# Substitutions in a nanobody against an Anabaena ATPase

The target was an ATPase from Anabaena sp. FACHB-1237, possibly a single domain of it.

Target sequence: MDNLLSQVKAESSAINSVNIGNISIFGGADKSYESDPLMDNLLSQVKGDIAKKEAEEELRKQAEIAREKQRQAEIKAQELVKLEKQAQEWLKKLDPLSTEGLWFEGFARNYPSKLAAAIDYLNDN

Starting nanobody, numbered sequentially like the target: QVQLVESGGGLVQAGDSLRLSCAASGRTDSIKILGWFRQAPGKERERVASIYIPGNIIDYADSVKGRFTISRDNAKRTLYLQMNTLKPEDTAVYYCAAHTRSGEDYWGQGTQVTVSS

Folding the sequences together gives this model.
């Protein structure tokens, strides 16, 4: 068992599958064009780690987008409930023979319900 | 803070046309709805036509649809009512009115339209 590889194995368990080639500490970086088994194995592990990190980052980004989309939908739903409550209270108080009642009747003719019309009528600011 | 002044009323015969004008002044940027109302003797005031300024949404009373046309000229701050094919039933005092975003209403003095048979 090579003492140099023993030290590398202690520092990284990912190298357990690799055995000695040559001047492996400096192999591949010094003009060698031949494949260096230790360098090739290390590069393969690094590529796998990068791909895993990139996949995890992409999943994290997609989860963040989905959470924000859900958050915005919840905010919009809460605003709609508030607007509906305001419109219902306003409609209860509206005198249909008053000036504003006459304005509203004309506006509301383009809506499927008085409530839908009231929401838009009140939310024009 | 909004002033409205109507003009263009008069006496006409059935089938004639008239064009009413309403000059607006003051804080006209606060106006949410512009419109025309009318009141015949012994009757309640009724809405004739209106423009909801956001989106320029126009509505007419059923009795005038197809005969009357509401329009406005923003540069002149003027509201118009083109009244075609007038009938004796259209005889009334016509009022220009504005409804503000704060819920206030402003009225002109009214202009008489009389349609004889």

All structures and effects on binding are a prediction model's estimates, and none was measured.

## 1. G103R

Binder G103, in CDR3, had no assignable contacts because the starting nanobody could not be placed reliably on the target. For G103R, the predicted binding verdict was favorable. The arginine lay against target E100, and its positive charge probably suited this acidic neighbor. The variant became the baseline.

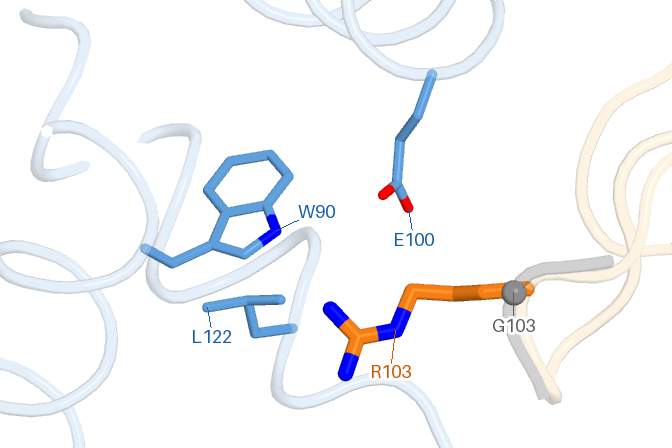
G103R with target W90, E100 and L122; close-ups show the old side chain in gray, the new in orange and target residues in blue. Here and below, any dashes link polar atoms that lie close in one sampled model; the text counts only contacts that most of the models share.

## 2. K32R+D105G

In CDR1, K32 hydrogen-bonded to the backbone of target Y121; in CDR3, D105 touched target T99 and hydrogen-bonded to target W103. Predicted affinity following K32R+D105G turned out lower. R32 added a backbone bond to target D124, but G105 only grazed T99, and binder R47 lost its salt bridge to target E105. These losses may have outweighed the gain, though neither substitution could be blamed individually.

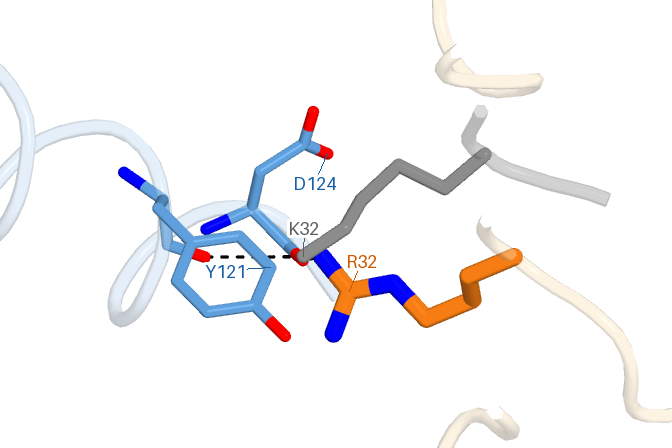
K32R with target Y121 and D124.

## 3. H99I

H99, in CDR3, hydrogen-bonded to target E100 and Y121 and rested against E100 and W103. Modelled engagement of the target by the H99I variant intensified greatly. Isoleucine contacted target T99 and E100, while framework residues E44 and R45 gained contact with target L97 and L102, respectively. A compact, branched hydrophobic side chain apparently seated the binder better, despite the lost hydrogen bonds. H99I joined the baseline.

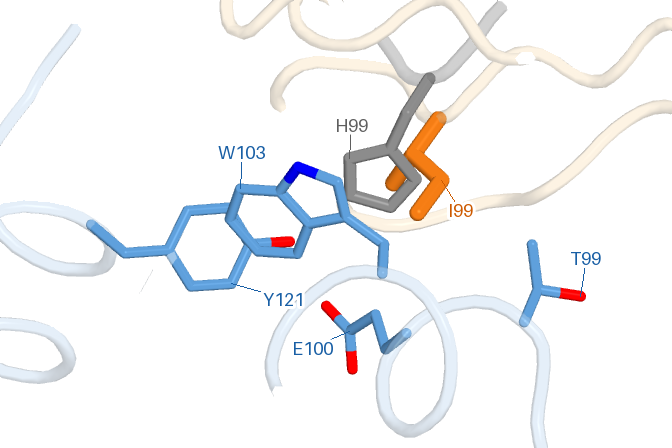
H99I with target T99, E100, W103 and Y121.

## 4. K32D+R103E

Binder K32 bonded to the backbone of target Y121 and D124, and binder R103 touched target E100, Y121 and L122. When introduced together, K32D+R103E severely impaired predicted binding. The nanobody adopted a different pose, with D32 lacking a stable partner and E103 meeting target L43 and K47. The double charge reversal probably made the original acidic site repulsive.

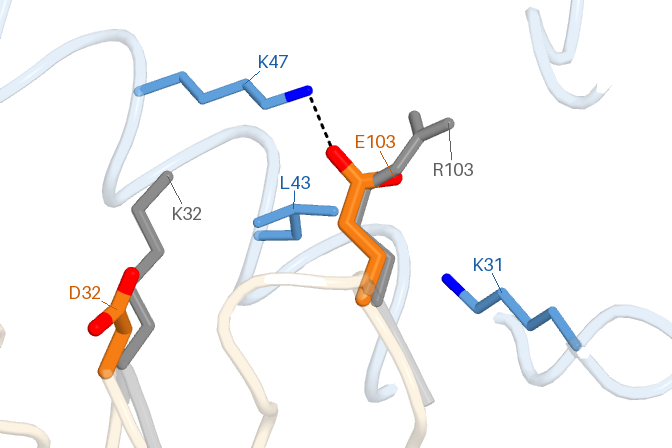
K32D+R103E with target K31, L43 and K47, the old binder superimposed on the new pose.

## 5. I57V

I57, in CDR2, lay against target F107 and N110. Following I57V, computed binding was essentially unaltered. Valine reached the same residues, suggesting that isoleucine's extra carbon contributed little. The baseline kept I57.

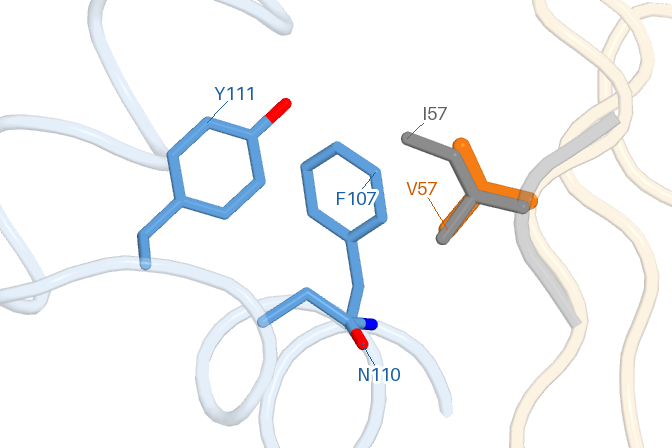
I57V with target F107, N110 and Y111.

## 6. K32R+I33Y

Binder K32 held the backbone of target Y121 and D124, while its CDR1 neighbor I33 nestled against target W103 and Y121. The K32R+I33Y change hurt predicted binding badly. No reliable pose remained from which to read contacts. Tyrosine may have been too large for the space beside the target's aromatic rings, but its effect was not separated from the arginine's.

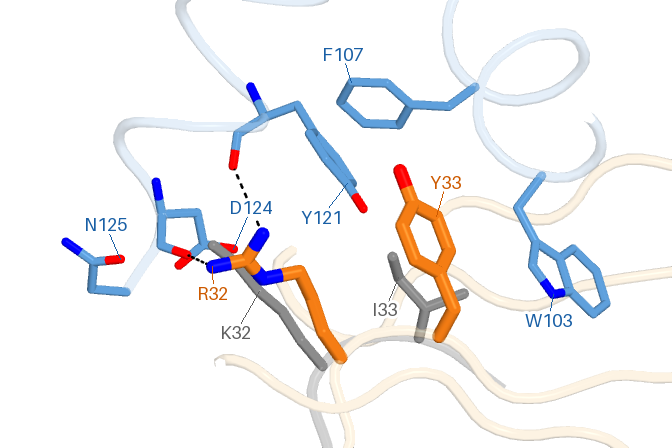
K32R+I33Y with target W103, F107, Y121, D124 and N125.

## 7. D105F

Binder D105 now touched and hydrogen-bonded to target T99. For D105F, the modelled verdict was strongly unfavorable. Phenylalanine lay against target E100 instead, while binder R103 lost its packing there and binder E44 lost target L97. The bulky ring probably intruded on the arginine's place beside E100.

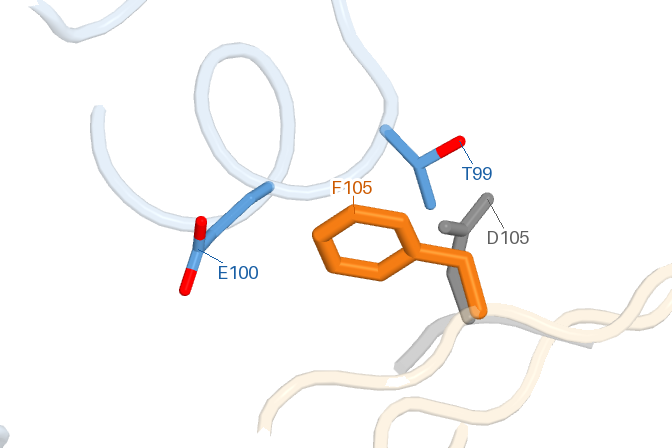
D105F with target T99 and E100.

## 8. G55R+E104Q

Neither G55 in CDR2 nor E104 in CDR3 had a persistent target contact. Predicted affinity following G55R+E104Q turned out higher. R55 formed salt bridges with target D120 and D124, while Q104 remained unengaged. Binder Y52 gained a hydrogen bond to the D120 backbone, and binder R101 reached target N125. The salt bridges and the removal of a negative charge could both have helped at this acidic site, and their contributions were not separated. Both substitutions entered the baseline.

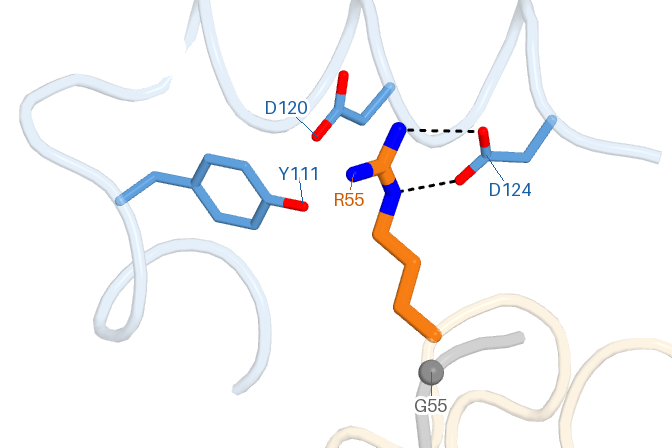
G55R with target Y111, D120 and D124.

## 9. I99R

Binder I99 rested against target T99 and E100. Computed engagement by the I99R variant waned. Arginine formed a salt bridge with E100 and touched target W103, but binder K32, R45 and R47 lost packing against target Y121, L102 and W103, respectively. The longer side chain seemed to shift the interface at a cost the salt bridge did not repay.

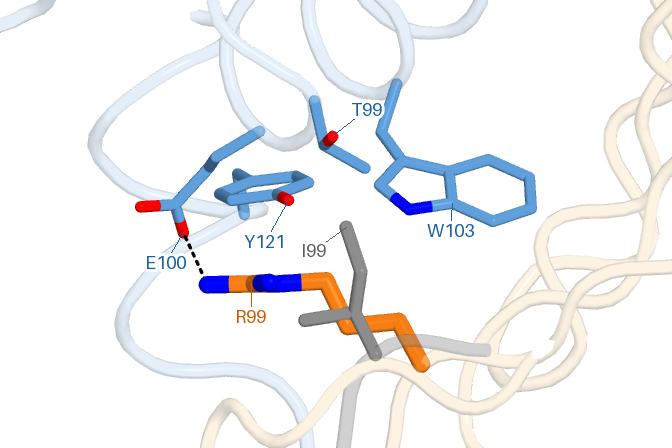
I99R with target T99, E100, W103 and Y121.

## 10. R101T

R101, in CDR3, touched target N125. In this binder, R101T had no appreciable effect on predicted binding. Threonine scarcely reached N125, so this contact with the target's last residue was probably dispensable. R101 stayed in the baseline.

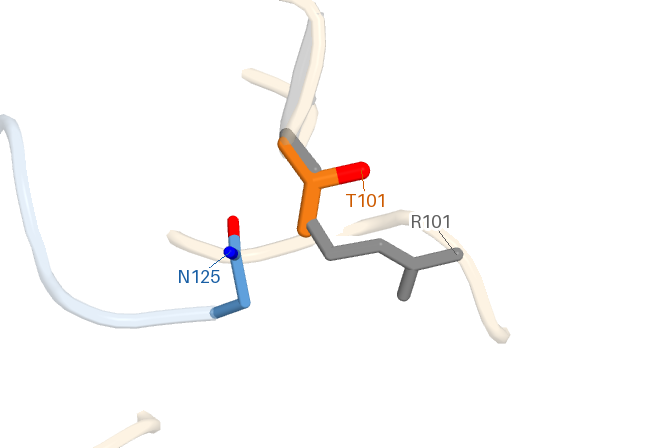
R101T with target N125.

## 11. Y52F+I99H

Y52, in CDR2, lay among target W103, F107, Y121 and D124, hydrogen-bonding to D124 and the D120 backbone. Binder I99 contacted target T99 and E100. Following Y52F+I99H, modelled binding was sharply reduced. F52, lacking the hydroxyl, lost the hydrogen bonds and kept only F107 and Y121, while H99 returned to target E100, W103 and Y121. Histidine had already fared much worse than isoleucine here, so the hydroxyl's own value remained uncertain.

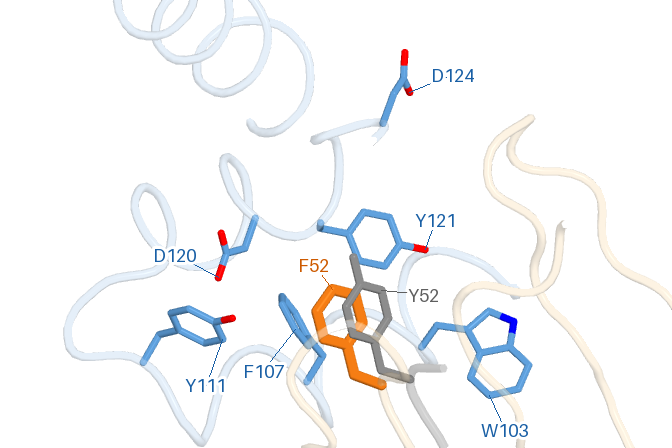
Y52F with target W103, F107, Y111, D120, Y121 and D124.

## 12. D105A

Binder D105 made its hydrogen bond to target T99. The D105A change was about neutral for predicted binding. Alanine still touched T99, and binder R47 gained contact with target G106. Neither the charge nor the hydrogen bond appeared necessary at this position. The baseline retained D105.

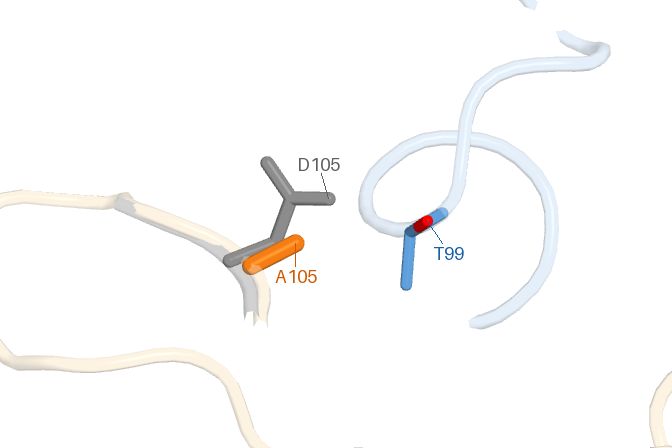
D105A with target T99.

## 13. D105H

The same aspartate, bonded to target T99, was replaced by histidine. For D105H, the computed verdict was unfavorable. H105 touched both T99 and target E100, while binder R103 lost target L122 and binder Y52 lost its bond to the target D120 backbone. As with phenylalanine, a ring extending toward E100 seemed to disturb R103.

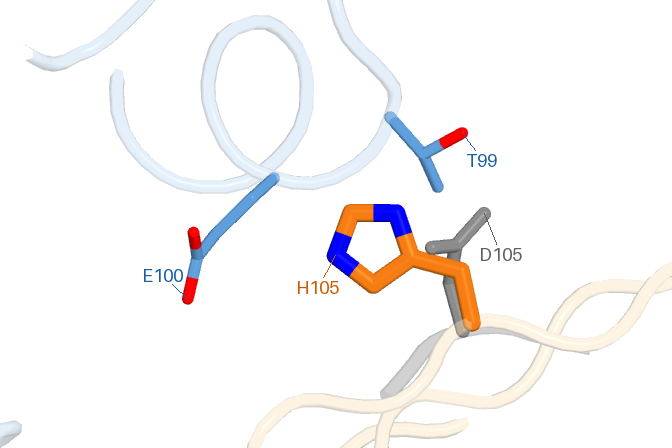
D105H with target T99 and E100.

## 14. I33V

Binder I33 sat against target W103 and Y121. Predicted affinity following I33V turned out much the same. Valine kept W103 but lost Y121, and binder I99 gained contact with W103, perhaps compensating for the smaller neighbor. The baseline kept I33.

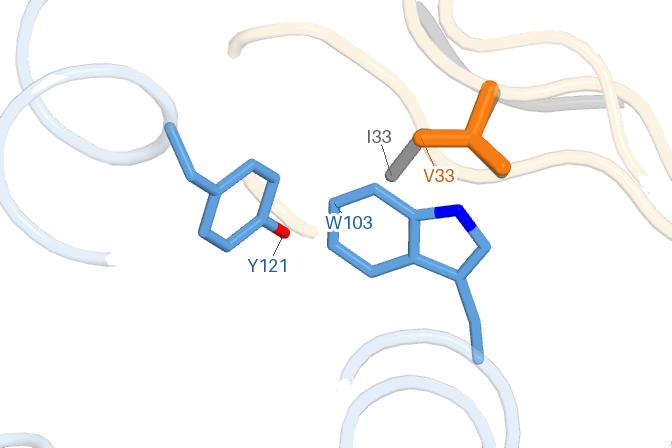
I33V with target W103 and Y121.

## 15. D105Q

Binder D105, the partner of target T99, was next changed to glutamine. Modelled engagement by the D105Q variant persisted nearly unchanged. Q105 preserved the hydrogen bond, and binder R45 added bonds to T99 and the target L97 backbone, although binder Y52 lost its bond to target D120. A flexible side chain apparently fitted where rings had not. D105 remained in the baseline.

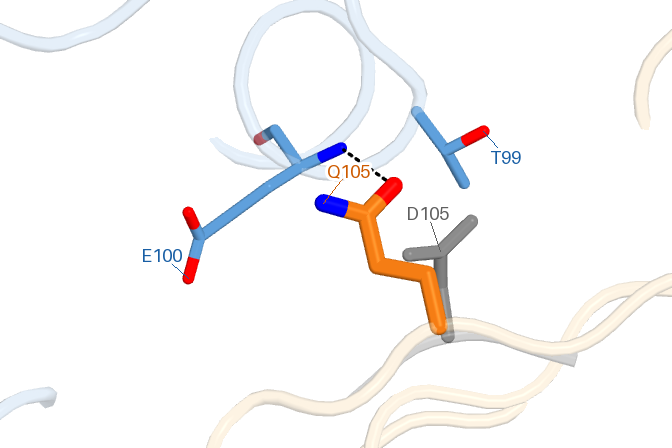
D105Q with target T99 and E100.

## 16. S50R+I99L

S50, in CDR2, only brushed target W103, while binder I99 contacted target T99 and E100. Introduced together, S50R+I99L greatly impaired predicted binding. R50 bonded to the backbone of target W103 and E105, and L99 lay against target W103 and Y121 instead of T99 and E100. Binder K32 lost target D124, and binder R47 lost its bond to the target L102 backbone. The arginine's bulk, leucine's different branching or both may have displaced these contacts.

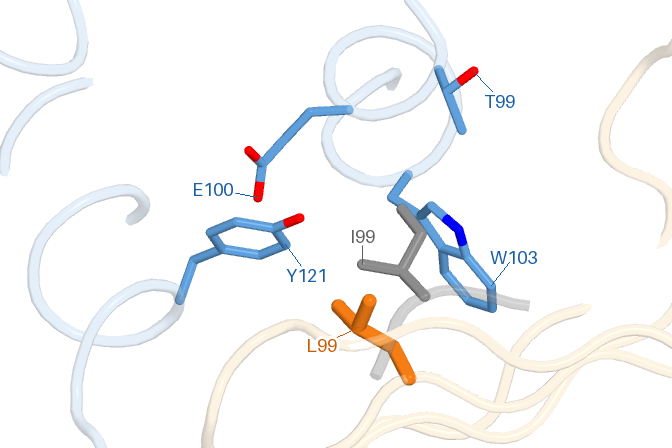
I99L with target T99, E100, W103 and Y121.

## 17. K32N

Binder K32 touched target Y121 and D124 and bonded to their backbone. Following K32N, computed binding was practically unaltered. Asparagine hydrogen-bonded to target N125 instead, as did binder Y52, which gave up its bond to target D120. The target's tail seemed to offer alternative polar partners, making a positive charge here unnecessary. The baseline kept K32.

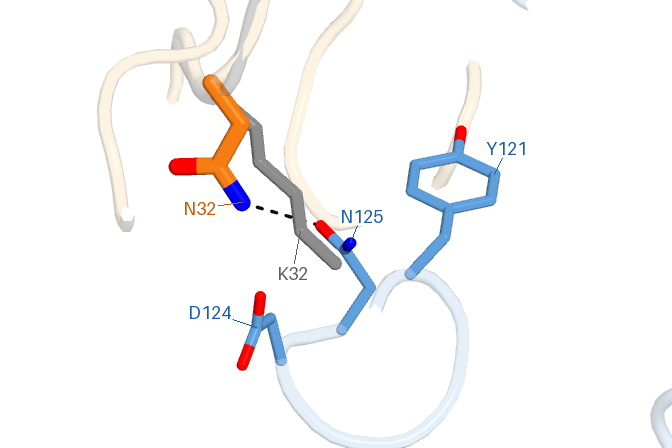
K32N with target Y121, D124 and N125.

## 18. D105Y

Tyrosine replaced binder D105, which touched and bonded to target T99. The D105Y change hurt predicted binding. Y105 contacted T99 and hydrogen-bonded to target E100, but binder R103 lost target L122, binder R45 lost target L102, and binder Y52 lost its bond to target D120. Once more, a ring beside E100 probably crowded the interface.

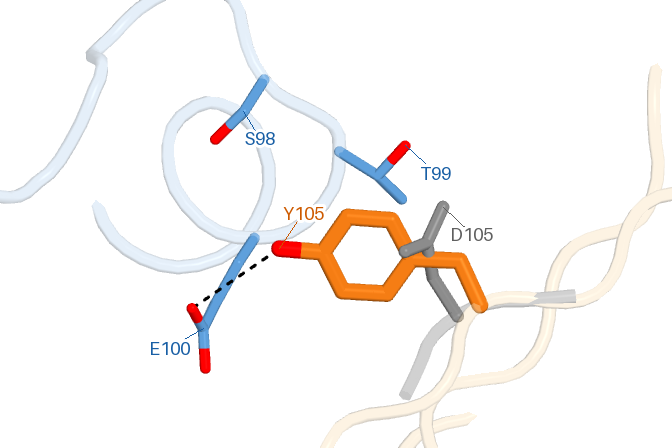
D105Y with target S98, T99 and E100.

## The resulting design and the target's preferences

The best design was variant 8, carrying G55R+H99I+G103R+E104Q. It had a confidently modelled interface and far better predicted binding than the start.

Final sequence: QVQLVESGGGLVQAGDSLRLSCAASGRTDSIKILGWFRQAPGKERERVASIYIPRNIIDYADSVKGRFTISRDNAKRTLYLQMNTLKPEDTAVYYCAAITRSRQDYWGQGTQVTVSS

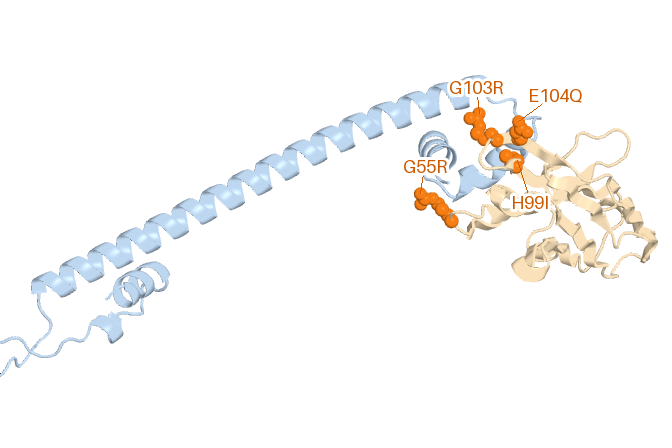
The final complex, with the target in pale blue, the binder in pale orange and side chains differing from the start as orange spheres.

The predictions favored a binder that covered the target's hydrophobic helical residues and met the surrounding acids with positive charge. Binder I33, Y52 and I57 covered the aromatic patch of target W103, F107 and Y121, while framework F37, R45 and R47 lay against target L102. Binder R103 paired with target E100, and binder R55, gained alongside Q104, paired with target D120 and D124.

The largest predicted gain came from isoleucine at binder position 99, which outperformed histidine and arginine. Positions 33 and 57 accepted either isoleucine or valine, position 32 lysine or asparagine, and position 101 arginine or threonine. Position 105 tolerated aspartate, alanine or glutamine. Tyrosine remained the prudent choice at 52, although it was never changed alone.

The predictions argued most consistently against aromatic rings at binder position 105. They also disfavored acids at 32 and 103 together and, on the evidence of paired substitutions only, bulky residues at 33 and 50. Throughout, a new hydrogen bond or salt bridge was no guarantee of better predicted binding when neighboring contacts were lost.